Reading an antibody interface on a KTSC domain-containing protein

The surface this antibody covers combines aromatic side chains from a helix and neighboring strands with loops bearing arginine and lysine. It belongs to the target, a KTSC domain-containing protein from Comamonadaceae. All structures and binding effects here are computed estimates, and none has been tested experimentally.

Target sequence: MPKTYAAPQDFSEEEYVAIPMTPVESNQVAAVGYDAARRTLSVTFTRGTGAIYQYPNCDAKLHADFMAAESKGKYFGAHVKALPFKKFKAPVAA

Starting antibody Fv: VH: EVQLVQSGAEVKKPGASVKVSCKASGYTLTDDNMHWVRQAPGQGLEWIGYIYPYNGRTTYRRKFQGRVTMTADTSTSTVYMELSSLRSEDTAVYYCARENFMIFEDGVFGYWGQGTLVTVSS VL: DVQVTQSPSSLSASVGDRVTITCRSSQSLSDDLPPNGLSWYLHKPGKAPQLLIYEASNRFSGVPDRFSGSGSGTDFTLTISSLQPEDFATYYCQQDLKLPWTFGQGTKVEIK

The two are predicted to dock like this:
Amino acid sequence: MPKTYAAPQDFSEEEYVAIPMTPVESNQVAAVGYDAARRTLSVTFTRGTGAIYQYPNCDAKLHADFMAAESKGKYFGAHVKALPFKKFKAPVAA
Amino acid sequence: EVQLVQSGAEVKKPGASVKVSCKASGYTLTDDNMHWVRQAPGQGLEWIGYIYPYNGRTTYRRKFQGRVTMTADTSTSTVYMELSSLRSEDTAVYYCARENFMIFEDGVFGYWGQGTLVTVSS
Amino acid sequence: DVQVTQSPSSLSASVGDRVTITCRSSQSLSDDLPPNGLSWYLHKPGKAPQLLIYEASNRFSGVPDRFSGSGSGTDFTLTISSLQPEDFATYYCQQDLKLPWTFGQGTKVEIK
Repeated sequence: MPKTYAAPQDFSEEEYVAIPMTPVESNQVAAVGYDAARRTLSVTFTRGTGAIYQYPNCDAKLHADFMAAESKGKYFGAHVKALPFKKFKAPVAA
Repeated sequence: EVQLVQSGAEVKKPGASVKVSCKASGYTLTDDNMHWVRQAPGQGLEWIGYIYPYNGRTTYRRKFQGRVTMTADTSTSTVYMELSSLRSEDTAVYYCARENFMIFEDGVFGYWGQGTLVTVSS
Repeated sequence: DVQVTQSPSSLSASVGDRVTITCRSSQSLSDDLPPNGLSWYLHKPGKAPQLLIYEASNRFSGVPDRFSGSGSGTDFTLTISSLQPEDFATYYCQQDLKLPWTFGQGTKVEIK
């Protein structure tokens, strides 16, 4: 079924708490990180604005499967894209 | 309501430069990329490039590299496109267009400026 | 570069006609991630282009339901189910799979 256009997701007003990220080899995903204490997956993409997407309530298995996937883009689309997230602008270097 | 209001028409001689402005309202300028697209008389639409006003990052279509410069003034919510070394084939209507980005859907232009005619003639 | 080619380049039609415009991409637009990266625009002289359809089949806000998009992979169609006087314009498809973003050559819909 066709969908009505949705407005772009607003940037979070919360303070950005960085999660160390590892660059990955992918046409679409630039880097992935995981913070086990916060159960939060962090993702950036090769295109767009360079925004940082943080997905709460992700377990370590999801992160491990993501990092092991042959195609990070296809894994993200199938398992991560629909999950709730918060969007942050990348910090500007001081 | 998102609005993009562009500067007025310009007439230039070959070899000159032109700087077109695009003032944004109804959204935060630094949230999205701003693109420029042109249409020469009797021709289709041609993408020129974009700027991300948050950090000034630009990407230009190769044929314009070296002749186009895009800048942003966040204090006035305005983006500029300057095209140098003008030729008669640069005569076109120039549009700014806001990218309405979702995670994997960059390149969708829901909001456009009214256009700026640039005429290059001797 | 990803090229998109429209057919026909122009057509003449009457109010009430069903109009179909096709767009063919040099590469599949659905290979890496959903959705299909194909948009349709309406353009009238002296006015800004207007987004009609994005992701191959989604109508943009405020677009009448007589406009519909379909297709996947390399073949896409814009359909106007019953042409109205305000629909006489030039229509463009646009791909957003890869930079540079590219538009079709346009299809001019003229009054018969």

Numbering runs sequentially along each chain and follows no antibody scheme. Each mutant is made from and compared with the template, meaning the best design so far.

Problem: Light-chain L33 rests against target Q28 and G73, while light-chain P34 grazes target K81. Determine whether predicted binding rises after light-chain L33F+P34L.

Solution: No, it stays about flat, and the template is unchanged. Light-chain F33 adds contacts with target F45 and F76 and a backbone hydrogen bond to K81, while light-chain L34 has no steady partner. Extra contacts do not necessarily make a better design.

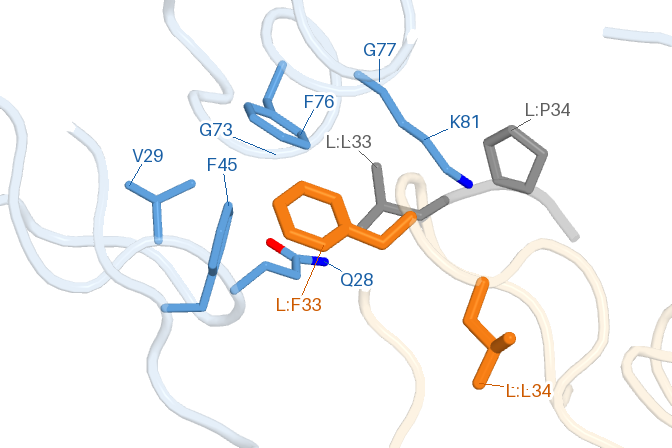
Light-chain L33F+P34L, with old side chains in gray, new ones in orange, and target Q28, F45, G73, F76 and K81 in blue. Dashes in these pictures mark polar contacts in a single prediction; only those that persist from model to model count as bonds in the text.

Problem: Heavy-chain D31 touches target F11 and forms a salt bridge with K89, while heavy-chain Y52 lies against target T49. Is heavy-chain D31Y+Y52H a predicted improvement over the template?

Solution: No, it is a large step backward, with no reliable binding pose. Tyrosine cannot supply the salt bridge's negative charge, which is a plausible cause, though the histidine may also contribute.

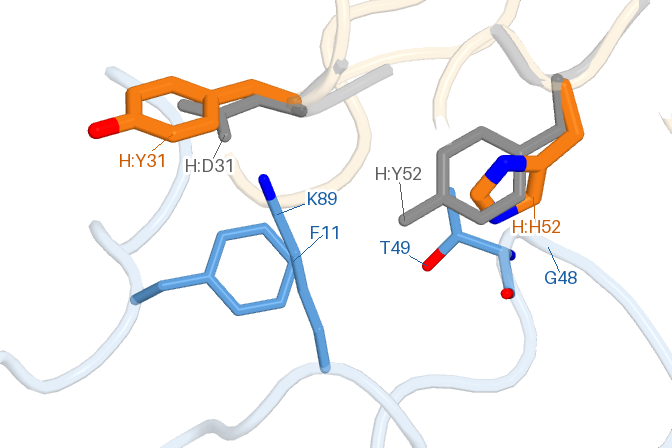
Heavy-chain D31Y+Y52H, laid onto the template's pose beside target F11, G48, T49 and K89.

Problem: Consider heavy-chain F104Y + light-chain Y54F. The original heavy-chain phenylalanine contacts target F45 and F76, and the light-chain framework tyrosine meets target Y5. Does the pair raise, lower, or preserve predicted binding?

Solution: It raises it, and this mutant becomes the template. Both rings keep their partners, heavy-chain Y104 also reaches target K81, and heavy-chain F101 and E105 gain contacts with target T49. The CDR-H3 loop may settle more favorably, but neither edit can be credited alone.

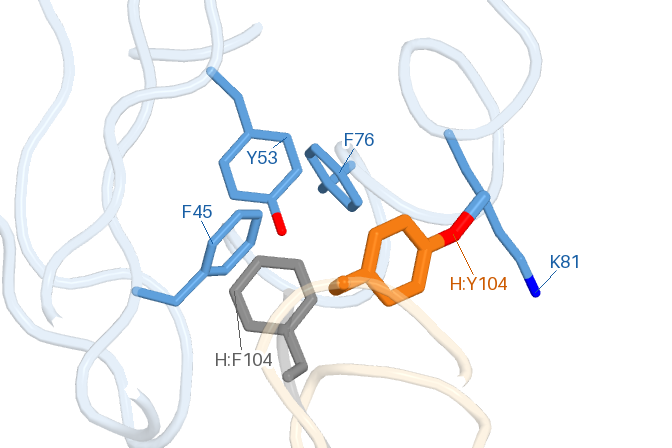
Heavy-chain F104Y near target F45, Y53, F76 and K81, with the old binder laid onto the new pose.

Problem: Light-chain S61, in CDR-L2, only brushes target T4 and Y5. Rate light-chain S61T for predicted binding: helps, hurts, or neutral?

Solution: Roughly neutral, so the template stays. Threonine just skims target Y5, suggesting that an extra methyl group matters little at this edge.

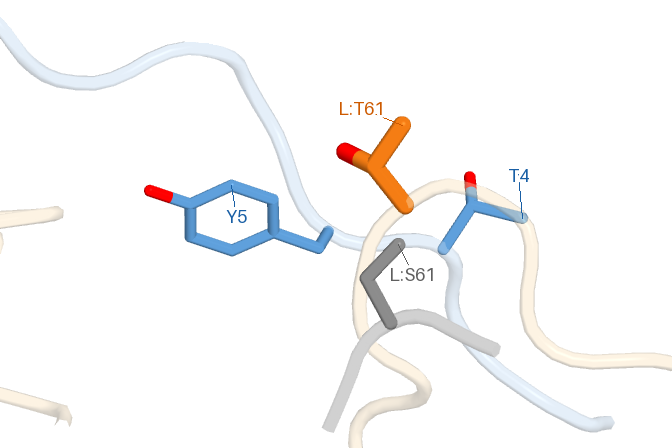
Light-chain S61T beside target T4 and Y5.

Problem: Heavy-chain N33 hydrogen-bonds to the backbone of target G48, and heavy-chain Y52 touches target T49. Suppose heavy-chain N33D+Y52F is introduced. What happens to binding?

Solution: Predicted binding decreases sharply, and no dependable pose emerges. Aspartate cannot donate a hydrogen bond as asparagine can, and phenylalanine lacks tyrosine's hydroxyl. Either loss could matter against this target loop.

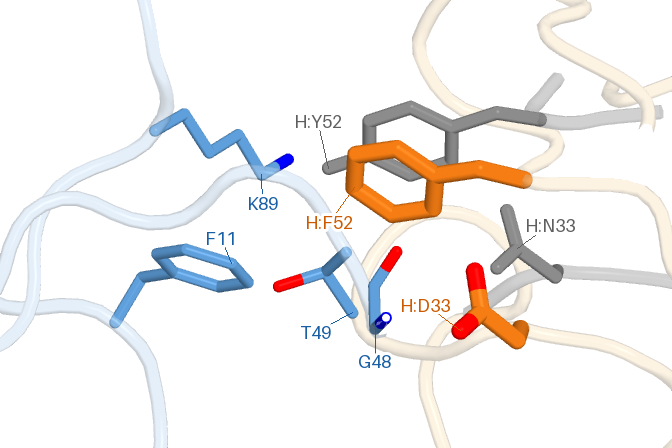
Heavy-chain N33D+Y52F with target F11, G48, T49 and K89.

Problem: Heavy-chain E105 contacts target F45 and G48, hydrogen-bonds to T49 and Y53, and forms a salt bridge with K87. Light-chain D31 touches target N27 and Q28. Determine whether predicted binding rises after heavy-chain E105T + light-chain D31E.

Solution: No, it stays about level, and neither edit is kept. Heavy-chain T105 has no steady contact and light-chain E31 hardly reaches target Q28, but heavy-chain I103 gains target F45 and Y53. This hydrophobic packing may offset the lost polar bonds.

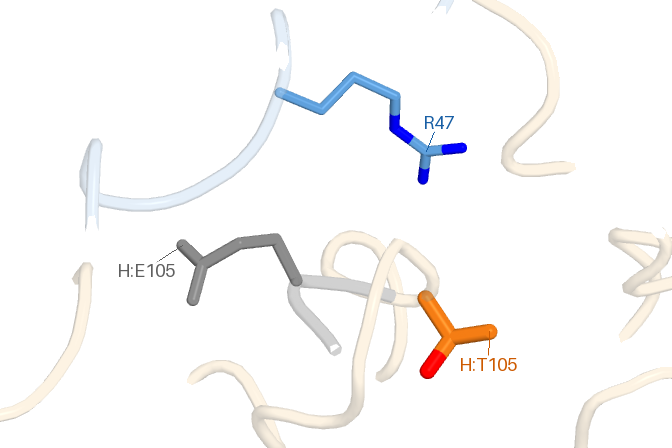
Heavy-chain E105T near target R47, with the old binder laid onto the new pose.

Problem: Heavy-chain Y54 lies against target K89 and V92, and heavy-chain M102 against target Y5. Is heavy-chain Y54E+M102F expected to improve on the template?

Solution: No, it is predicted to be far worse and cannot be placed confidently on the target. Glutamate might attract the lysine, but it gives up a broad packing surface, and a rigid phenylalanine may not fit where flexible methionine does.

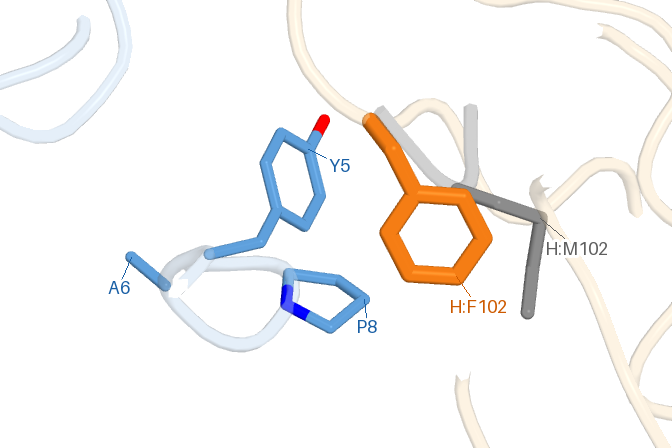
Heavy-chain M102F with target Y5, A6 and P8.

Problem: Consider heavy-chain E105S + light-chain P34L. The glutamate holds its polar network with target T49, Y53 and K87, while the proline now grazes target G73 and G77. Does the pair raise, lower, or preserve predicted binding?

Solution: It raises it greatly, giving a new template. Heavy-chain S105 has no steady partner, and light-chain L34 only brushes target R47. Elsewhere, heavy-chain I103 gains target F45 and F76, heavy-chain F101 trades target T49 for Y53, and heavy-chain Y104 leaves target F76 and K81. The benefit may come from loop repacking, although the contacts do not explain why the earlier mutants at these positions make no headway.

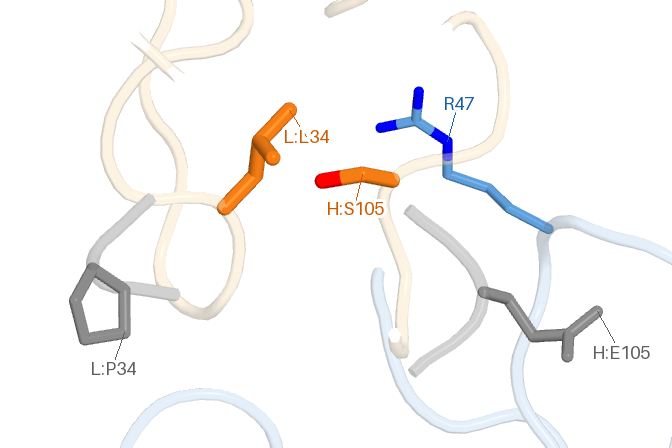
Heavy-chain E105S + light-chain P34L near target R47, with the old binder laid onto the new pose.

Problem: Heavy-chain N100 touches target P8. Heavy-chain Y104 now lies against target Q28, F45 and R47, with hydrogen bonds to N27 and R47. Rate heavy-chain N100I+Y104Q for predicted binding: helps, hurts, or neutral?

Solution: It hurts. The isoleucine keeps target P8 and the glutamine keeps target Q28 and F45, but the links to N27 and R47 disappear. Losing the ring is a likely reason, though the two edits are not separated.

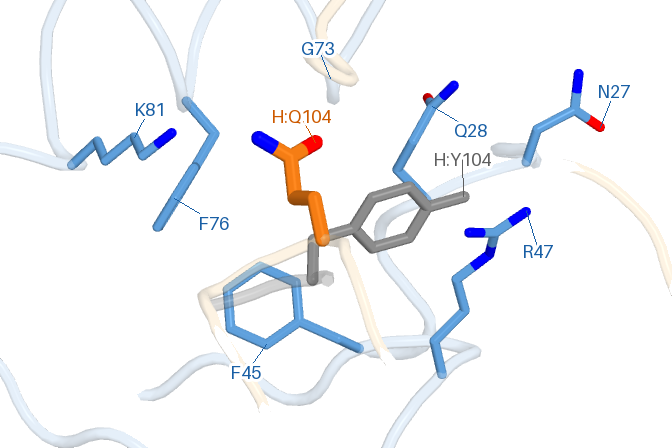
Heavy-chain Y104Q with target N27, Q28, F45 and R47.

Problem: Heavy-chain D106 forms a salt bridge with target R47 and a hydrogen bond to the G48 backbone. Light-chain L33 sits among target Q28, F45, G73 and F76. What happens to binding with heavy-chain D106N + light-chain L33F?

Solution: Modelled binding decreases greatly. Heavy-chain N106 still touches target G48 but loses both bonds, and light-chain D96 loses its backbone hydrogen bond to target R47. Light-chain F33 keeps the leucine's partners and is tolerated in an earlier pairing, so suspicion falls mainly on the missing charge.

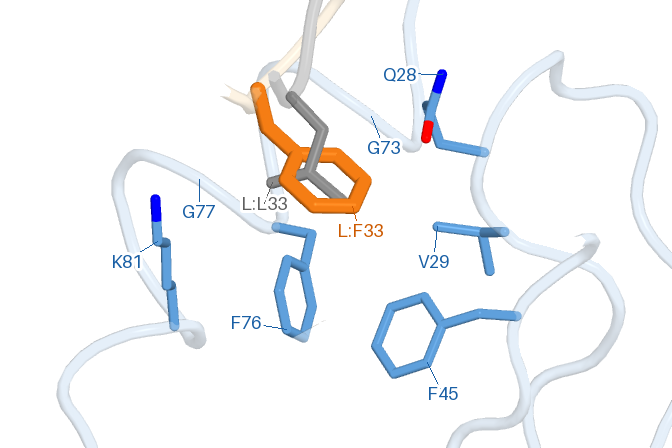
Light-chain L33F among target Q28, F45, G73, F76 and G77.

Problem: Heavy-chain T30, in CDR-H1, hydrogen-bonds to target K89. Determine whether predicted binding rises after heavy-chain T30Y.

Solution: No, it falls steeply, leaving no trustworthy pose. Tyrosine also has a hydroxyl, but its bulky ring probably holds that group too far out to make the same bond.

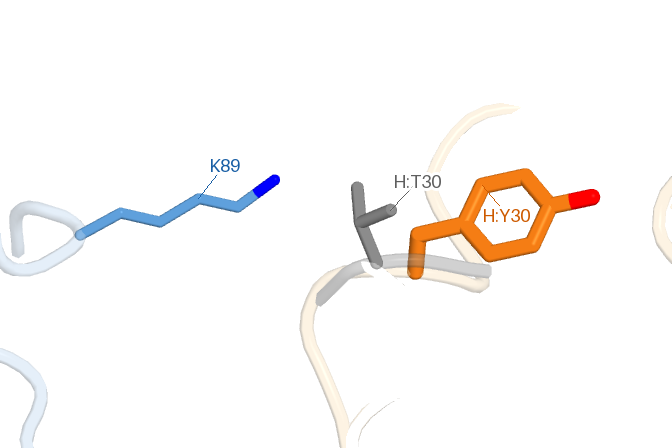
Heavy-chain T30Y, laid onto the template's pose beside target K89.

Problem: Light-chain D32, in CDR-L1, hydrogen-bonds to target S71 and rests against G73 and K74 in the target's helix. Is light-chain D32G a predicted improvement over the template?

Solution: No, it is a major setback. Glycine makes no lasting contact, and light-chain D31 and heavy-chain Y104 also lose contacts, despite some gains elsewhere. Aspartate probably suits the nearby hydroxyl and positive charge, while glycine may also loosen the loop.

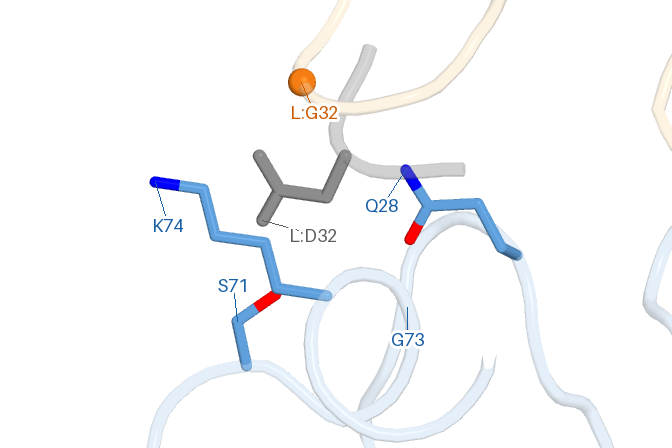
Light-chain D32G with target Q28, S71, G73 and K74.

Problem: Consider heavy-chain F101A, at a CDR-H3 position whose ring contacts target G48 and Y53. Does it raise, lower, or preserve predicted binding?

Solution: It raises it, and the edit joins the template. Alanine touches target P8 instead, while heavy-chain Y104 loses its hydrogen bond to target N27. The smaller side chain may relieve crowding, but the contacts alone do not explain the gain.

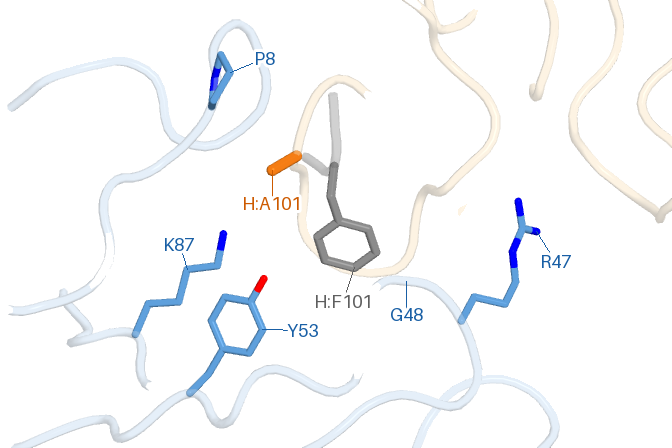
Heavy-chain F101A with target P8, R47, G48, Y53 and K87.

Problem: Heavy-chain T30 still bonds to target K89, and light-chain W101, in CDR-L3, skims target R47. Rate heavy-chain T30Y + light-chain W101R for predicted binding: helps, hurts, or neutral?

Solution: It hurts badly, and the pose is uncertain. Heavy-chain T30Y is damaging alone on the previous template and could account for this, so the arginine's effect remains unknown.

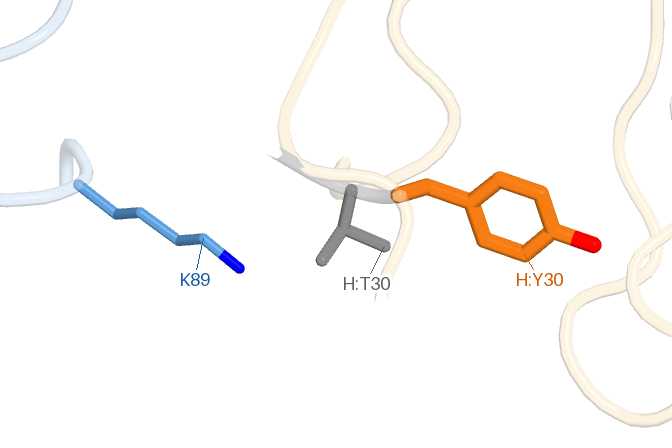
Heavy-chain T30Y beside target K89.

Problem: Suppose light-chain W101D is introduced alone, replacing the tryptophan that lightly touches target R47. What happens to binding?

Solution: Predicted binding decreases sharply. The aspartate forms no steady contact, even with the oppositely charged target R47. So slight a lost contact hardly explains the drop, and the tryptophan may instead support the antibody's own loops or chain pairing.

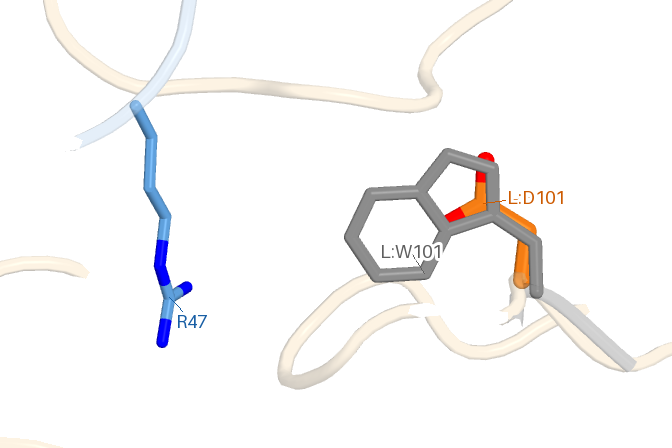
Light-chain W101D beside target R47.

Problem: Heavy-chain D31 touches target F11 and pairs with K89, while heavy-chain Y104 lies against target Q28 and R47. Determine whether predicted binding rises after heavy-chain D31E+Y104D.

Solution: No, it falls a long way, with no convincing pose. The longer glutamate may misalign the salt bridge, and aspartate cannot replace a ring's packing surface. Either or both could be responsible.

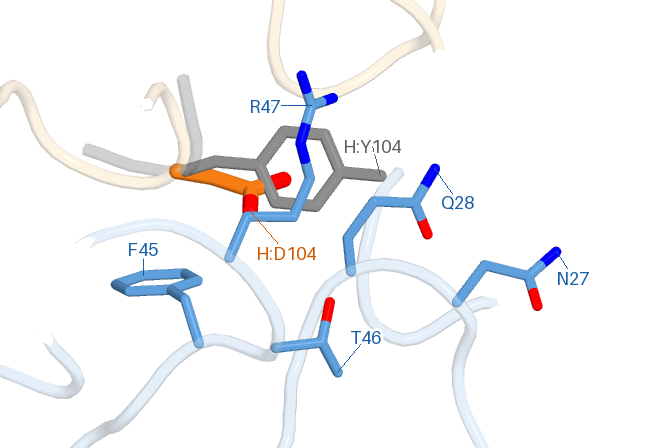
Heavy-chain Y104D with target N27, Q28, F45, T46 and R47.

The best design overall carries heavy-chain F101A+F104Y+E105S and light-chain P34L+Y54F. It is predicted to bind far better than the start, with a confidently modelled interface.

Final sequence: VH: EVQLVQSGAEVKKPGASVKVSCKASGYTLTDDNMHWVRQAPGQGLEWIGYIYPYNGRTTYRRKFQGRVTMTADTSTSTVYMELSSLRSEDTAVYYCARENAMIYSDGVFGYWGQGTLVTVSS VL: DVQVTQSPSSLSASVGDRVTITCRSSQSLSDDLLPNGLSWYLHKPGKAPQLLIFEASNRFSGVPDRFSGSGSGTDFTLTISSLQPEDFATYYCQQDLKLPWTFGQGTKVEIK

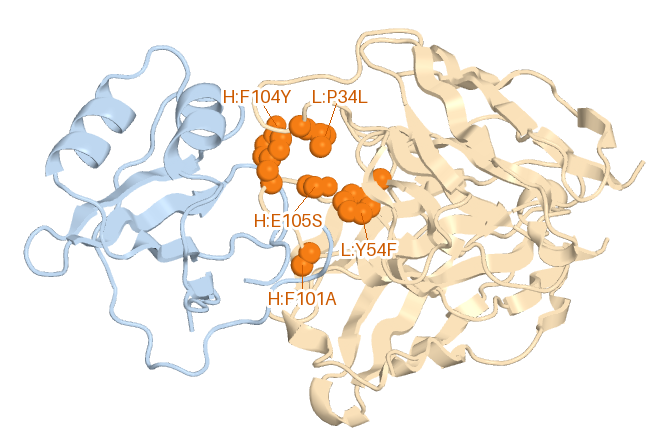
The final complex, with the target in pale blue, the binder in pale orange, and side chains that differ from the start as orange spheres.

The predictions favor well-placed polar partners for this target's basic residues. Heavy-chain T30 and D31 offer target K89 a small hydroxyl-bearing side chain and a short acid. Heavy-chain D106 offers target R47 a negative charge, backed by the backbones of light-chain D96 and L97, and light-chain D32 sits beside target S71 and K74.

For packing, the favored design sets hydrophobic heavy-chain I103 and light-chain L33 against target F45 and F76. It keeps rings at heavy-chain 52, 54 and 104 and at light-chain 54 and 101, with small side chains at heavy-chain 101 and 105. Among these, only the alanine and the tryptophan at the two positions numbered 101 are supported by single edits.

The predictions argue against a bulky ring at heavy-chain 30, against removing the acids that face target R47, K74 and K89, and against trading a ring for an acid merely because a positive charge lies nearby.